# Editing a minibinder against a DUF433 domain-containing protein

The target was a bacterial DUF433 domain-containing protein.

Target sequence: MRSSIIHRDPDILNGEPVFRGTRVPVQVLFDYLQYSTIDEFLIGYPHIDRAMVNEVLTVAANQLTRRRARHERTA

Starting binder sequence: SKKNKINIIKISYEHIKRLAKDPADAESVVLILAGMVELIVRAGGDVPKDLGDKVEEEFSKLSPSERPAFFEKNLAKVEEQIKKLEQ

Co-folded model of the target and the binder:
Amino acid sequence: MRSSIIHRDPDILNGEPVFRGTRVPVQVLFDYLQYSTIDEFLIGYPHIDRAMVNEVLTVAANQLTRRRARHERTA
Amino acid sequence: SKKNKINIIKISYEHIKRLAKDPADAESVVLILAGMVELIVRAGGDVPKDLGDKVEEEFSKLSPSERPAFFEKNLAKVEEQIKKLEQ
């Protein structure tokens, strides 16, 4: 699970995960989606495109649907 | 719904206030401000449709020392629009 779109830098928002090339926390996308759509998010954050959002959602879905790391210790 | 549109504007408003405190984040702040203006227009706010483009254009002409006042002014305008939309 490697994504060039999610970036952590301790000098950006105390290491909060951000969309790469931006200072937008990935959490903001998930907060938006509680009330609205990806289209509205892309309007509010014009330097982020749909491909970046889709990659973040894919990473998140993989994390949520994976067994815990203890279950993966042999691969 | 209009309530949901207001909620996402408020989410961005709180996020951008955090970013506006750090001069290194100034370019992100202006882009998010432009996006918020568009969201305000879509929510029925009383602002010109091209205001987001003008915000970006104005920012491009500012010296770094002028940026804090610019952000304070525009964030206050956004807060005012949020309050009007909630009425």

All structures and changes in binding described here were predicted by a computational model, and none was measured.

## 1. N7K

The binder edit N7K made the design far more likely to bind, by the model. Position 7, in the binder's first helix, rested against target Y35 both before and after the edit, so the gain came without a new partner. Lysine's longer chain may have covered the tyrosine ring better, and its positive charge may have suited the aromatic face. This variant became the parent, the design on which further edits were made.

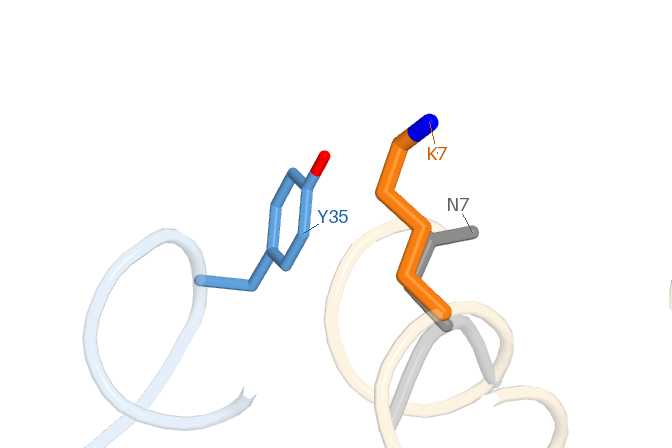
N7K beside target Y35, with the old side chain in gray, the new one in orange and the target in blue. In every panel, a dashed line is a polar contact in that particular model; the text counts only contacts that most of the models share.

## 2. L39W

With L39W, the model rated binding far less likely than for the parent. In the second helix, binder L39 had nestled against target Y32 and I43. Tryptophan kept I43, touched target E40, and hydrogen-bonded to Y32 and the E40 backbone. Elsewhere, binder L19 reached target R23, but binder K5 and I8 both lost hold of E40, and binder S12 lost its hydrogen bond to Y32. The large indole probably made its own contacts at the first helix's expense. Leucine stayed.

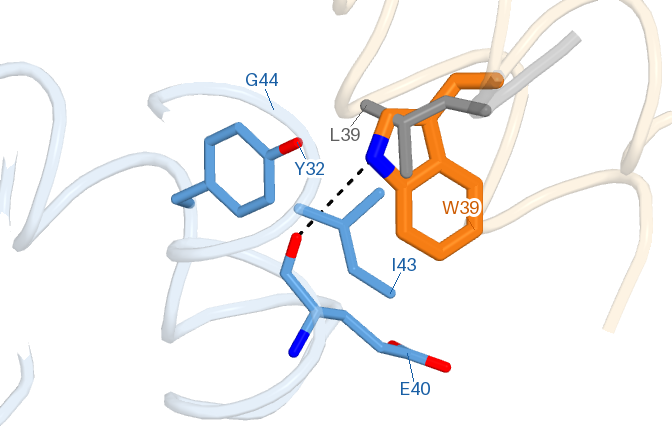
L39W among target Y32, E40, I43 and G44.

## 3. S12E and G35H

Pairing S12E with G35H left the design much less likely to bind in the prediction. Binder S12 had hydrogen-bonded to target Y32 and Y45, while binder G35 had just grazed target I43 and G44. The model could not place the variant reliably, so its contacts were unknown. Both edits enlarged a small residue facing the target, which suggests crowding, though either could have been responsible. Neither was kept.

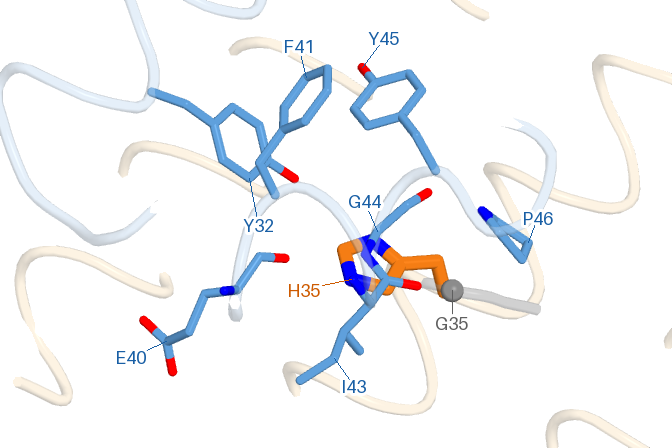
G35H, overlaid on the parent's pose, near target Y32, I43, G44 and Y45.

## 4. K7A

K7A sharply lowered the modelled chance of binding. Alanine still touched target Y35, but it offered the ring only a methyl group and no charge. Since asparagine had also fared much worse than lysine, simply touching Y35 seemed insufficient. Length, positive charge or both probably mattered, and the parent retained K7.

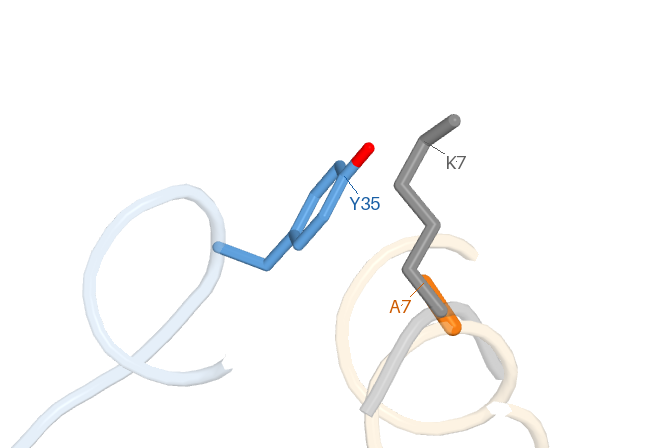
K7A next to target Y35.

## 5. I11R and R18F

The variant carrying I11R and R18F was far less likely to bind, according to the model. Binder I11 had lain against target D31, Y32 and Y35. Further along the first helix, R18 had touched target L13 and formed a salt bridge with target E16. No dependable binding arrangement emerged for the variant. Pushing a charge between the tyrosines could have hurt, as could removing the salt bridge, and both edits were dropped.

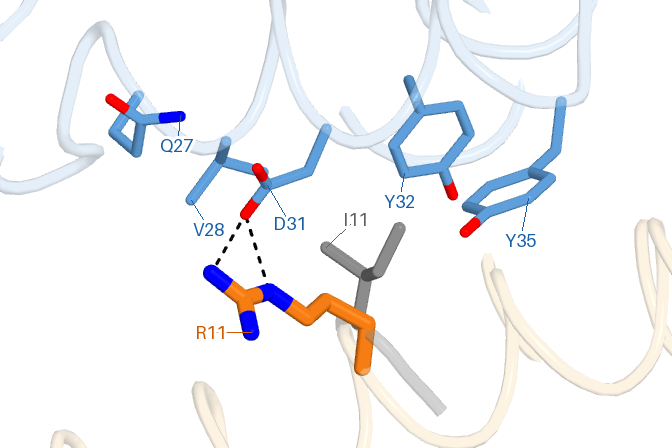
I11R with target V28, D31, Y32 and Y35 around it.

## 6. R18N

On its own, R18N also made predicted binding far less likely, and the model could not settle on a position for the binder. Asparagine is short and neutral, so it presumably could neither pair with target E16 nor reach target L13 as arginine had. This parent appeared to depend on binder R18, which stayed. The result left open whether I11R had done any harm in the previous variant.

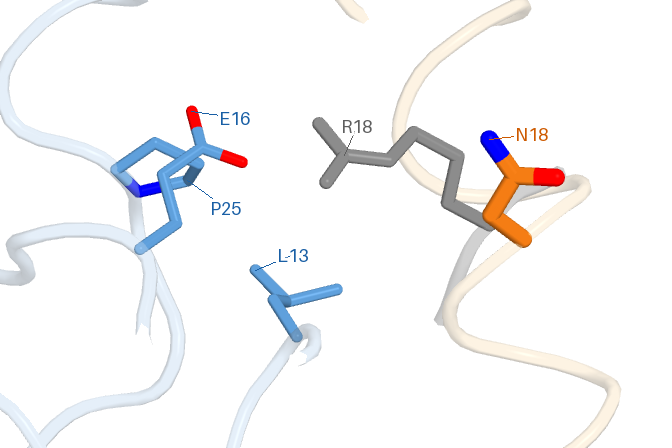
R18N, laid onto the parent's pose, with target L13, E16 and P25.

## 7. K7Y and D25Y

Two tyrosine edits, K7Y and D25Y, gave a design the model judged much less likely to bind. They replaced the lysine beside target Y35 and a second-helix aspartate that had formed a salt bridge with target R23. The resulting complex was too uncertain to interpret. Earlier results made the loss of K7 a plausible cause, but the share due to D25Y could not be separated. The parent was unchanged.

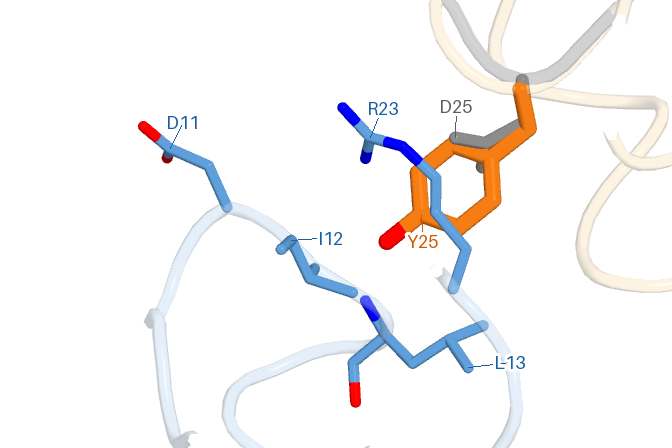
D25Y, superimposed on the parent's pose, near target D11, I12, L13 and R23.

## 8. A24Q

After A24Q, the design was about as likely to bind as the parent, by the model. Binder A24, in the second helix, only brushed target R23, and glutamine did the same. This position on the rim seemed to have room for a longer polar side chain but little to offer it. The edit was not carried forward.

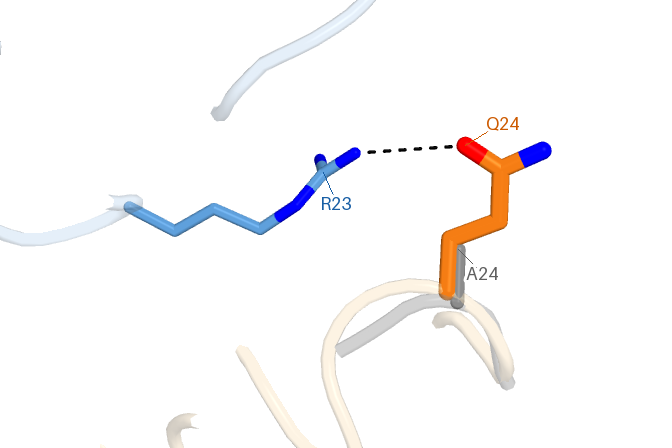
A24Q alongside target R23.

## 9. H15R and M36A

Together, H15R and M36A raised the predicted likelihood of binding. In the first helix, binder H15 had sat among target V24, P25, V28 and Y45, hydrogen-bonding to Y45 and the backbone of target R23. Arginine traded all of this for a salt bridge with target D31. In the second helix, M36 had made no consistent contact, whereas alanine lightly touched target Y32.

The whole binder shifted as well. Its I8 moved off target S36 and E40 and onto Y35, and its I11 left Y32. Binder D25 now met target L13, and binder E27 met target R23. The new salt bridge, the room freed by alanine or both may have favored this seating. Both edits went into the new parent.

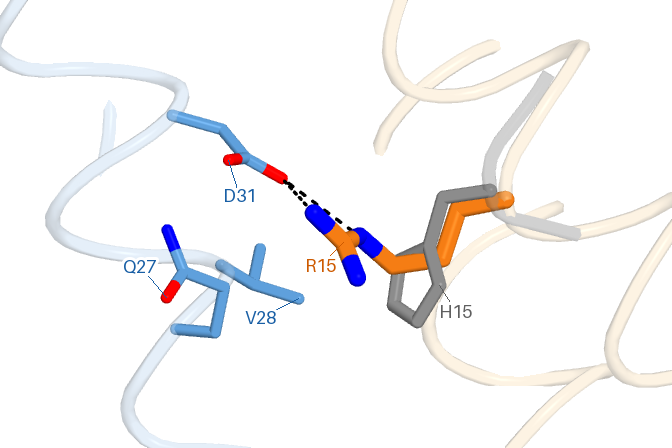
H15R with target Q27, V28 and D31, the old binder being laid onto the new pose.

## 10. S63E

S63E made no real difference to the modelled chance of binding. The position lay in a binder loop, where neither serine nor glutamate kept up any contact with the target. An extra negative charge away from the interface apparently mattered little, and serine was left in place.

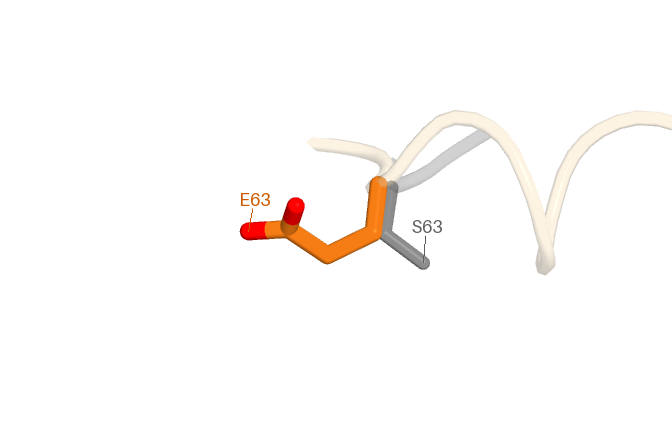
S63E, with no target residue near enough to be drawn.

## 11. D25E

The model found the D25E variant less likely to bind than the parent. Binder D25 had leaned on target L13. Glutamate, with the same charge and one more methylene, preserved that contact and added a hydrogen bond to the L13 backbone. The contacts therefore did not explain the decline, and an extra hydrogen bond was no guarantee of a better prediction. Aspartate stayed.

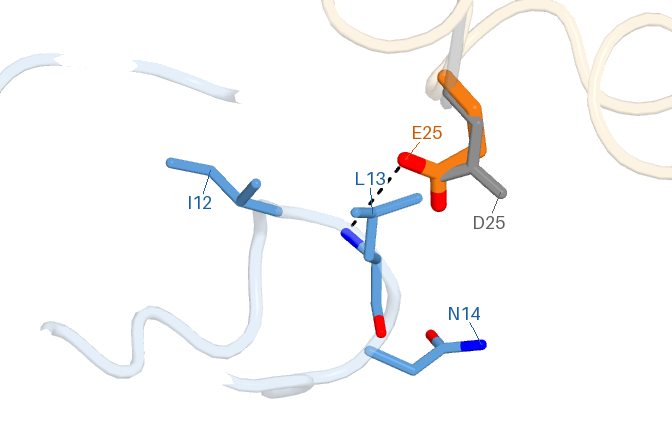
D25E near target I12, L13 and N14.

## 12. N4L

Binding became far less likely in the model with N4L. Near the start of the first helix, binder N4 had both touched target Y35 and hydrogen-bonded to its backbone. Leucine kept only the side-by-side contact. A purely hydrophobic group may have been a poor match for this edge of the interface, next to polar backbone atoms. The parent kept asparagine.

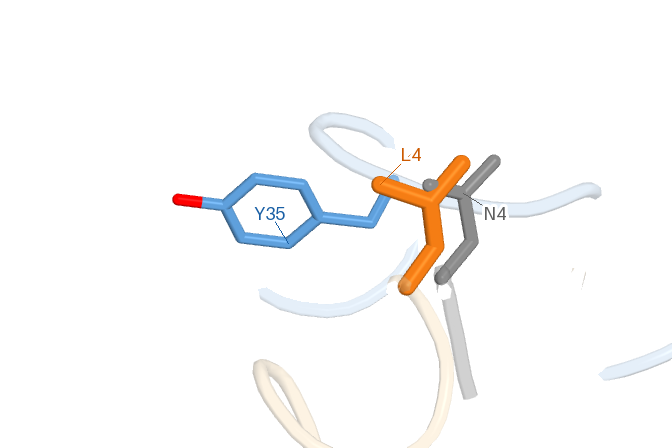
N4L beside target Y35.

## 13. E38Y

E38Y reduced the computed likelihood of binding. In the second helix, binder E38 had rested on target I43 and G44, while tyrosine touched only G44. The salt bridge from binder K5 to target E40 also disappeared, as did a hydrogen bond from the backbone of binder G35 to target Y32. Those wider losses suggest that the bulky ring disturbed how the helices sat. The edit was set aside.

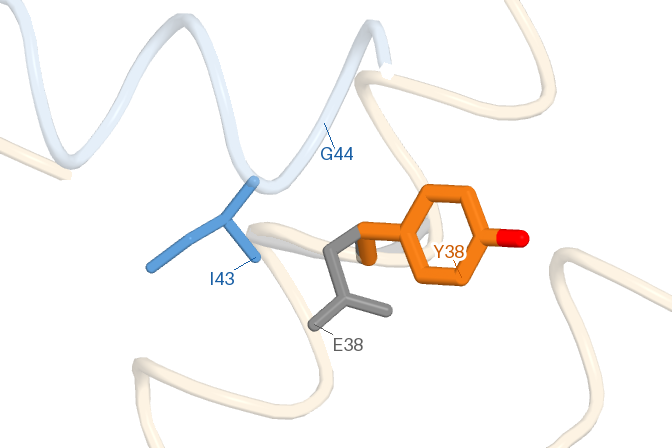
E38Y next to target I43 and G44.

## 14. D22L and S28D

Combining D22L and S28D made the design far less likely to bind, by the model. Binder D22, in a loop, had no lasting target contact. Binder S28, in the second helix, had fitted against target L13 and R23 and hydrogen-bonded to the R23 backbone. The variant could not be positioned with any certainty. Aspartate may have fitted badly where the small, neutral serine had been, but D22L could also have unsettled the binder's loop. Neither edit was retained.

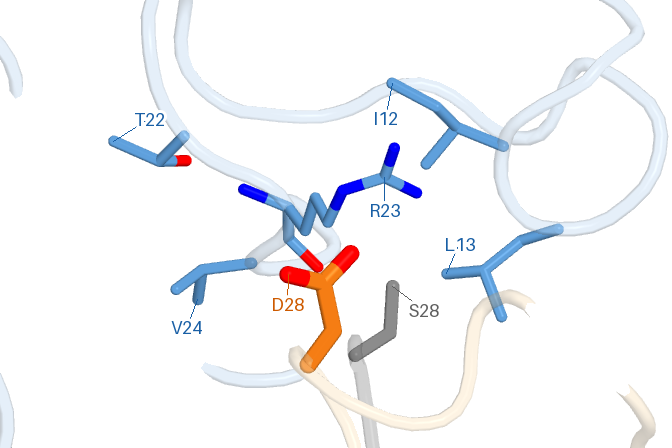
S28D, overlaid on the parent's pose, among target L13, T22, R23 and V24.

## 15. L31M

With L31M, the predicted chance of binding fell. Binder L31, in the second helix, had touched both R23 and V24 in a target loop, and methionine held on to V24 alone. Both side chains are hydrophobic, so shape probably made the difference, with branched leucine spanning the two residues better. L31 remained.

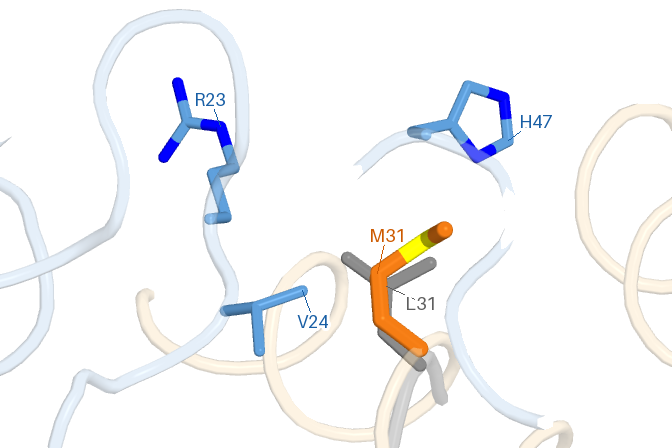
L31M with target R23, V24 and H47.

## 16. I8G

The I8G variant came out much less likely to bind in the model. Binder I8 had lodged against target Y32 and Y35, whereas glycine only skimmed Y32 and S36. Binder N4 lost both its interactions with Y35, and binder G35 lost its backbone hydrogen bond to Y32. New contacts from the N4 backbone to target S36 and from binder K5 to target E40 did not compensate. Glycine probably left a gap beside the tyrosines and may have loosened the first helix. Isoleucine was kept.

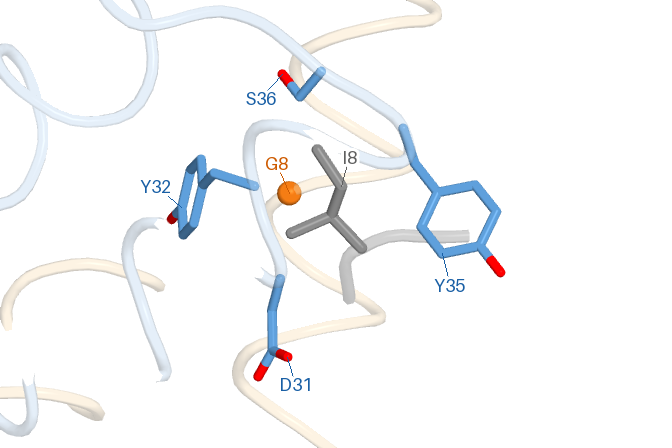
I8G facing target D31, Y32, Y35 and S36.

## 17. E38K

Reversing a charge with E38K made the design more likely to bind, by the model. Like tyrosine at this position, lysine touched target G44 and gave up I43, so that lost contact alone was unlikely to explain the E38Y result. This time nothing was lost elsewhere, and binder R42 gained a hydrogen bond to the backbone of target E40. A flexible, positive side chain may have suited the neighborhood of acidic E40 better than glutamate had. This variant became the parent.

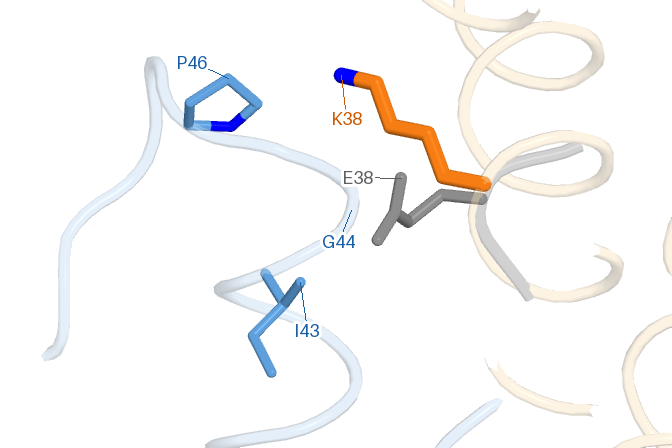
E38K near target I43, G44 and P46.

## 18. N4R

N4R left the predicted likelihood of binding essentially level. Arginine lay against target Y35 without asparagine's hydrogen bond to the backbone. Leucine had lost the same bond in an earlier parent and fared far worse, so the bond itself seemed dispensable. The position more probably favored a polar side chain, or arginine's charge made up for the loss. The parent kept N4.

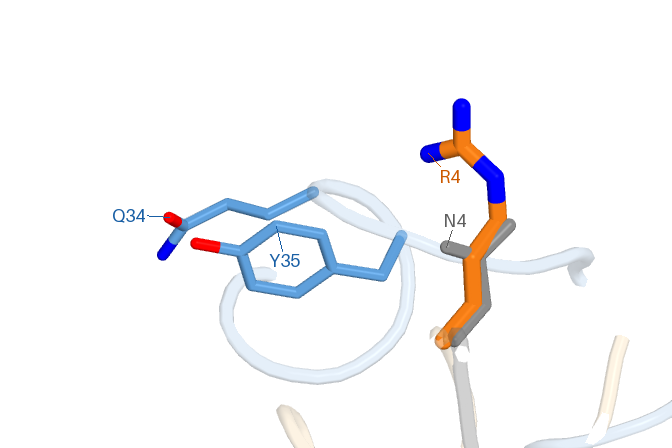
N4R beside target Q34 and Y35.

## 19. I8L and R42S

With I8L and R42S, the model saw binding as roughly as likely as before. Leucine at binder position 8 kept target Y32 but exchanged Y35 for D31. Binder R42 had touched target I43 and held target E40 through a salt bridge and a backbone hydrogen bond, while serine simply hydrogen-bonded to E40. Binder K38 gained a hydrogen bond to the I43 backbone, and binder N4 lost its bond to Y35. The edits may each have been harmless or may have offset one another. Neither was adopted.

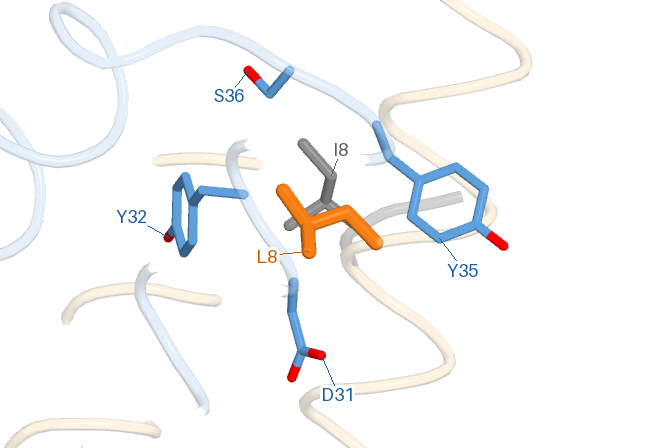
I8L among target D31, Y32, Y35 and S36.

## The best design and what the target favors

The best design was variant 17, which carried N7K, H15R, M36A and E38K. By the model, it was far more likely to bind than the starting design, and its interface was predicted with confidence.

Final binder sequence: SKKNKIKIIKISYERIKRLAKDPADAESVVLILAGAVKLIVRAGGDVPKDLGDKVEEEFSKLSPSERPAFFEKNLAKVEEQIKKLEQ

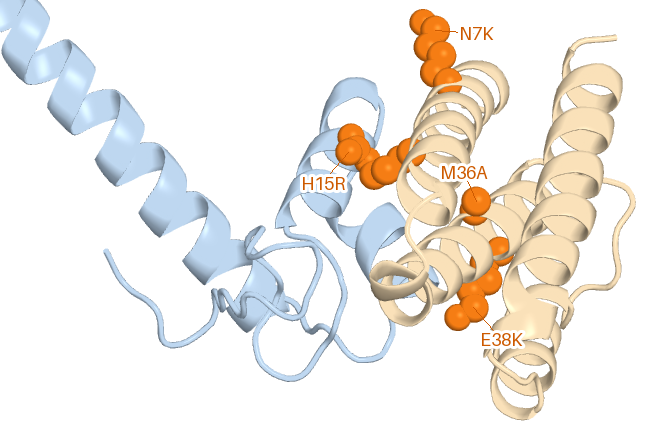
The final complex, with the target in pale blue, the binder in pale orange and side chains that differ from the start as orange spheres.

The predictions favored a first helix that covered target Y32 and Y35. On the binder, that meant a polar residue at position 4, lysine at 7 and branched hydrophobic side chains at 8 and 11. Around this patch, positive residues met the target's acids, with R15 paired to target D31 and both K5 and R42 to target E40. R15 was only tested together with A36, and R42 could give way to serine when I8L came with it.

Along the second helix, the model preferred lysine at 38 beside target G44, leucine at 39 against target Y32, leucine at 31 across target R23 and V24, and aspartate at 25 by target L13. Binder E27 and S28 also held target R23, while binder I32 covered target P25 and V28.

The predictions argued against cutting back binder positions 7 or 8, placing leucine at 4, or putting large aromatics at 38 or 39. Enlarging S12, S28 or G35 looked risky too, though that evidence came only from paired edits. Binder R18 mattered before the pose shifted but was not among the final contacts, so the value of a side chain is best rechecked whenever the binder moves.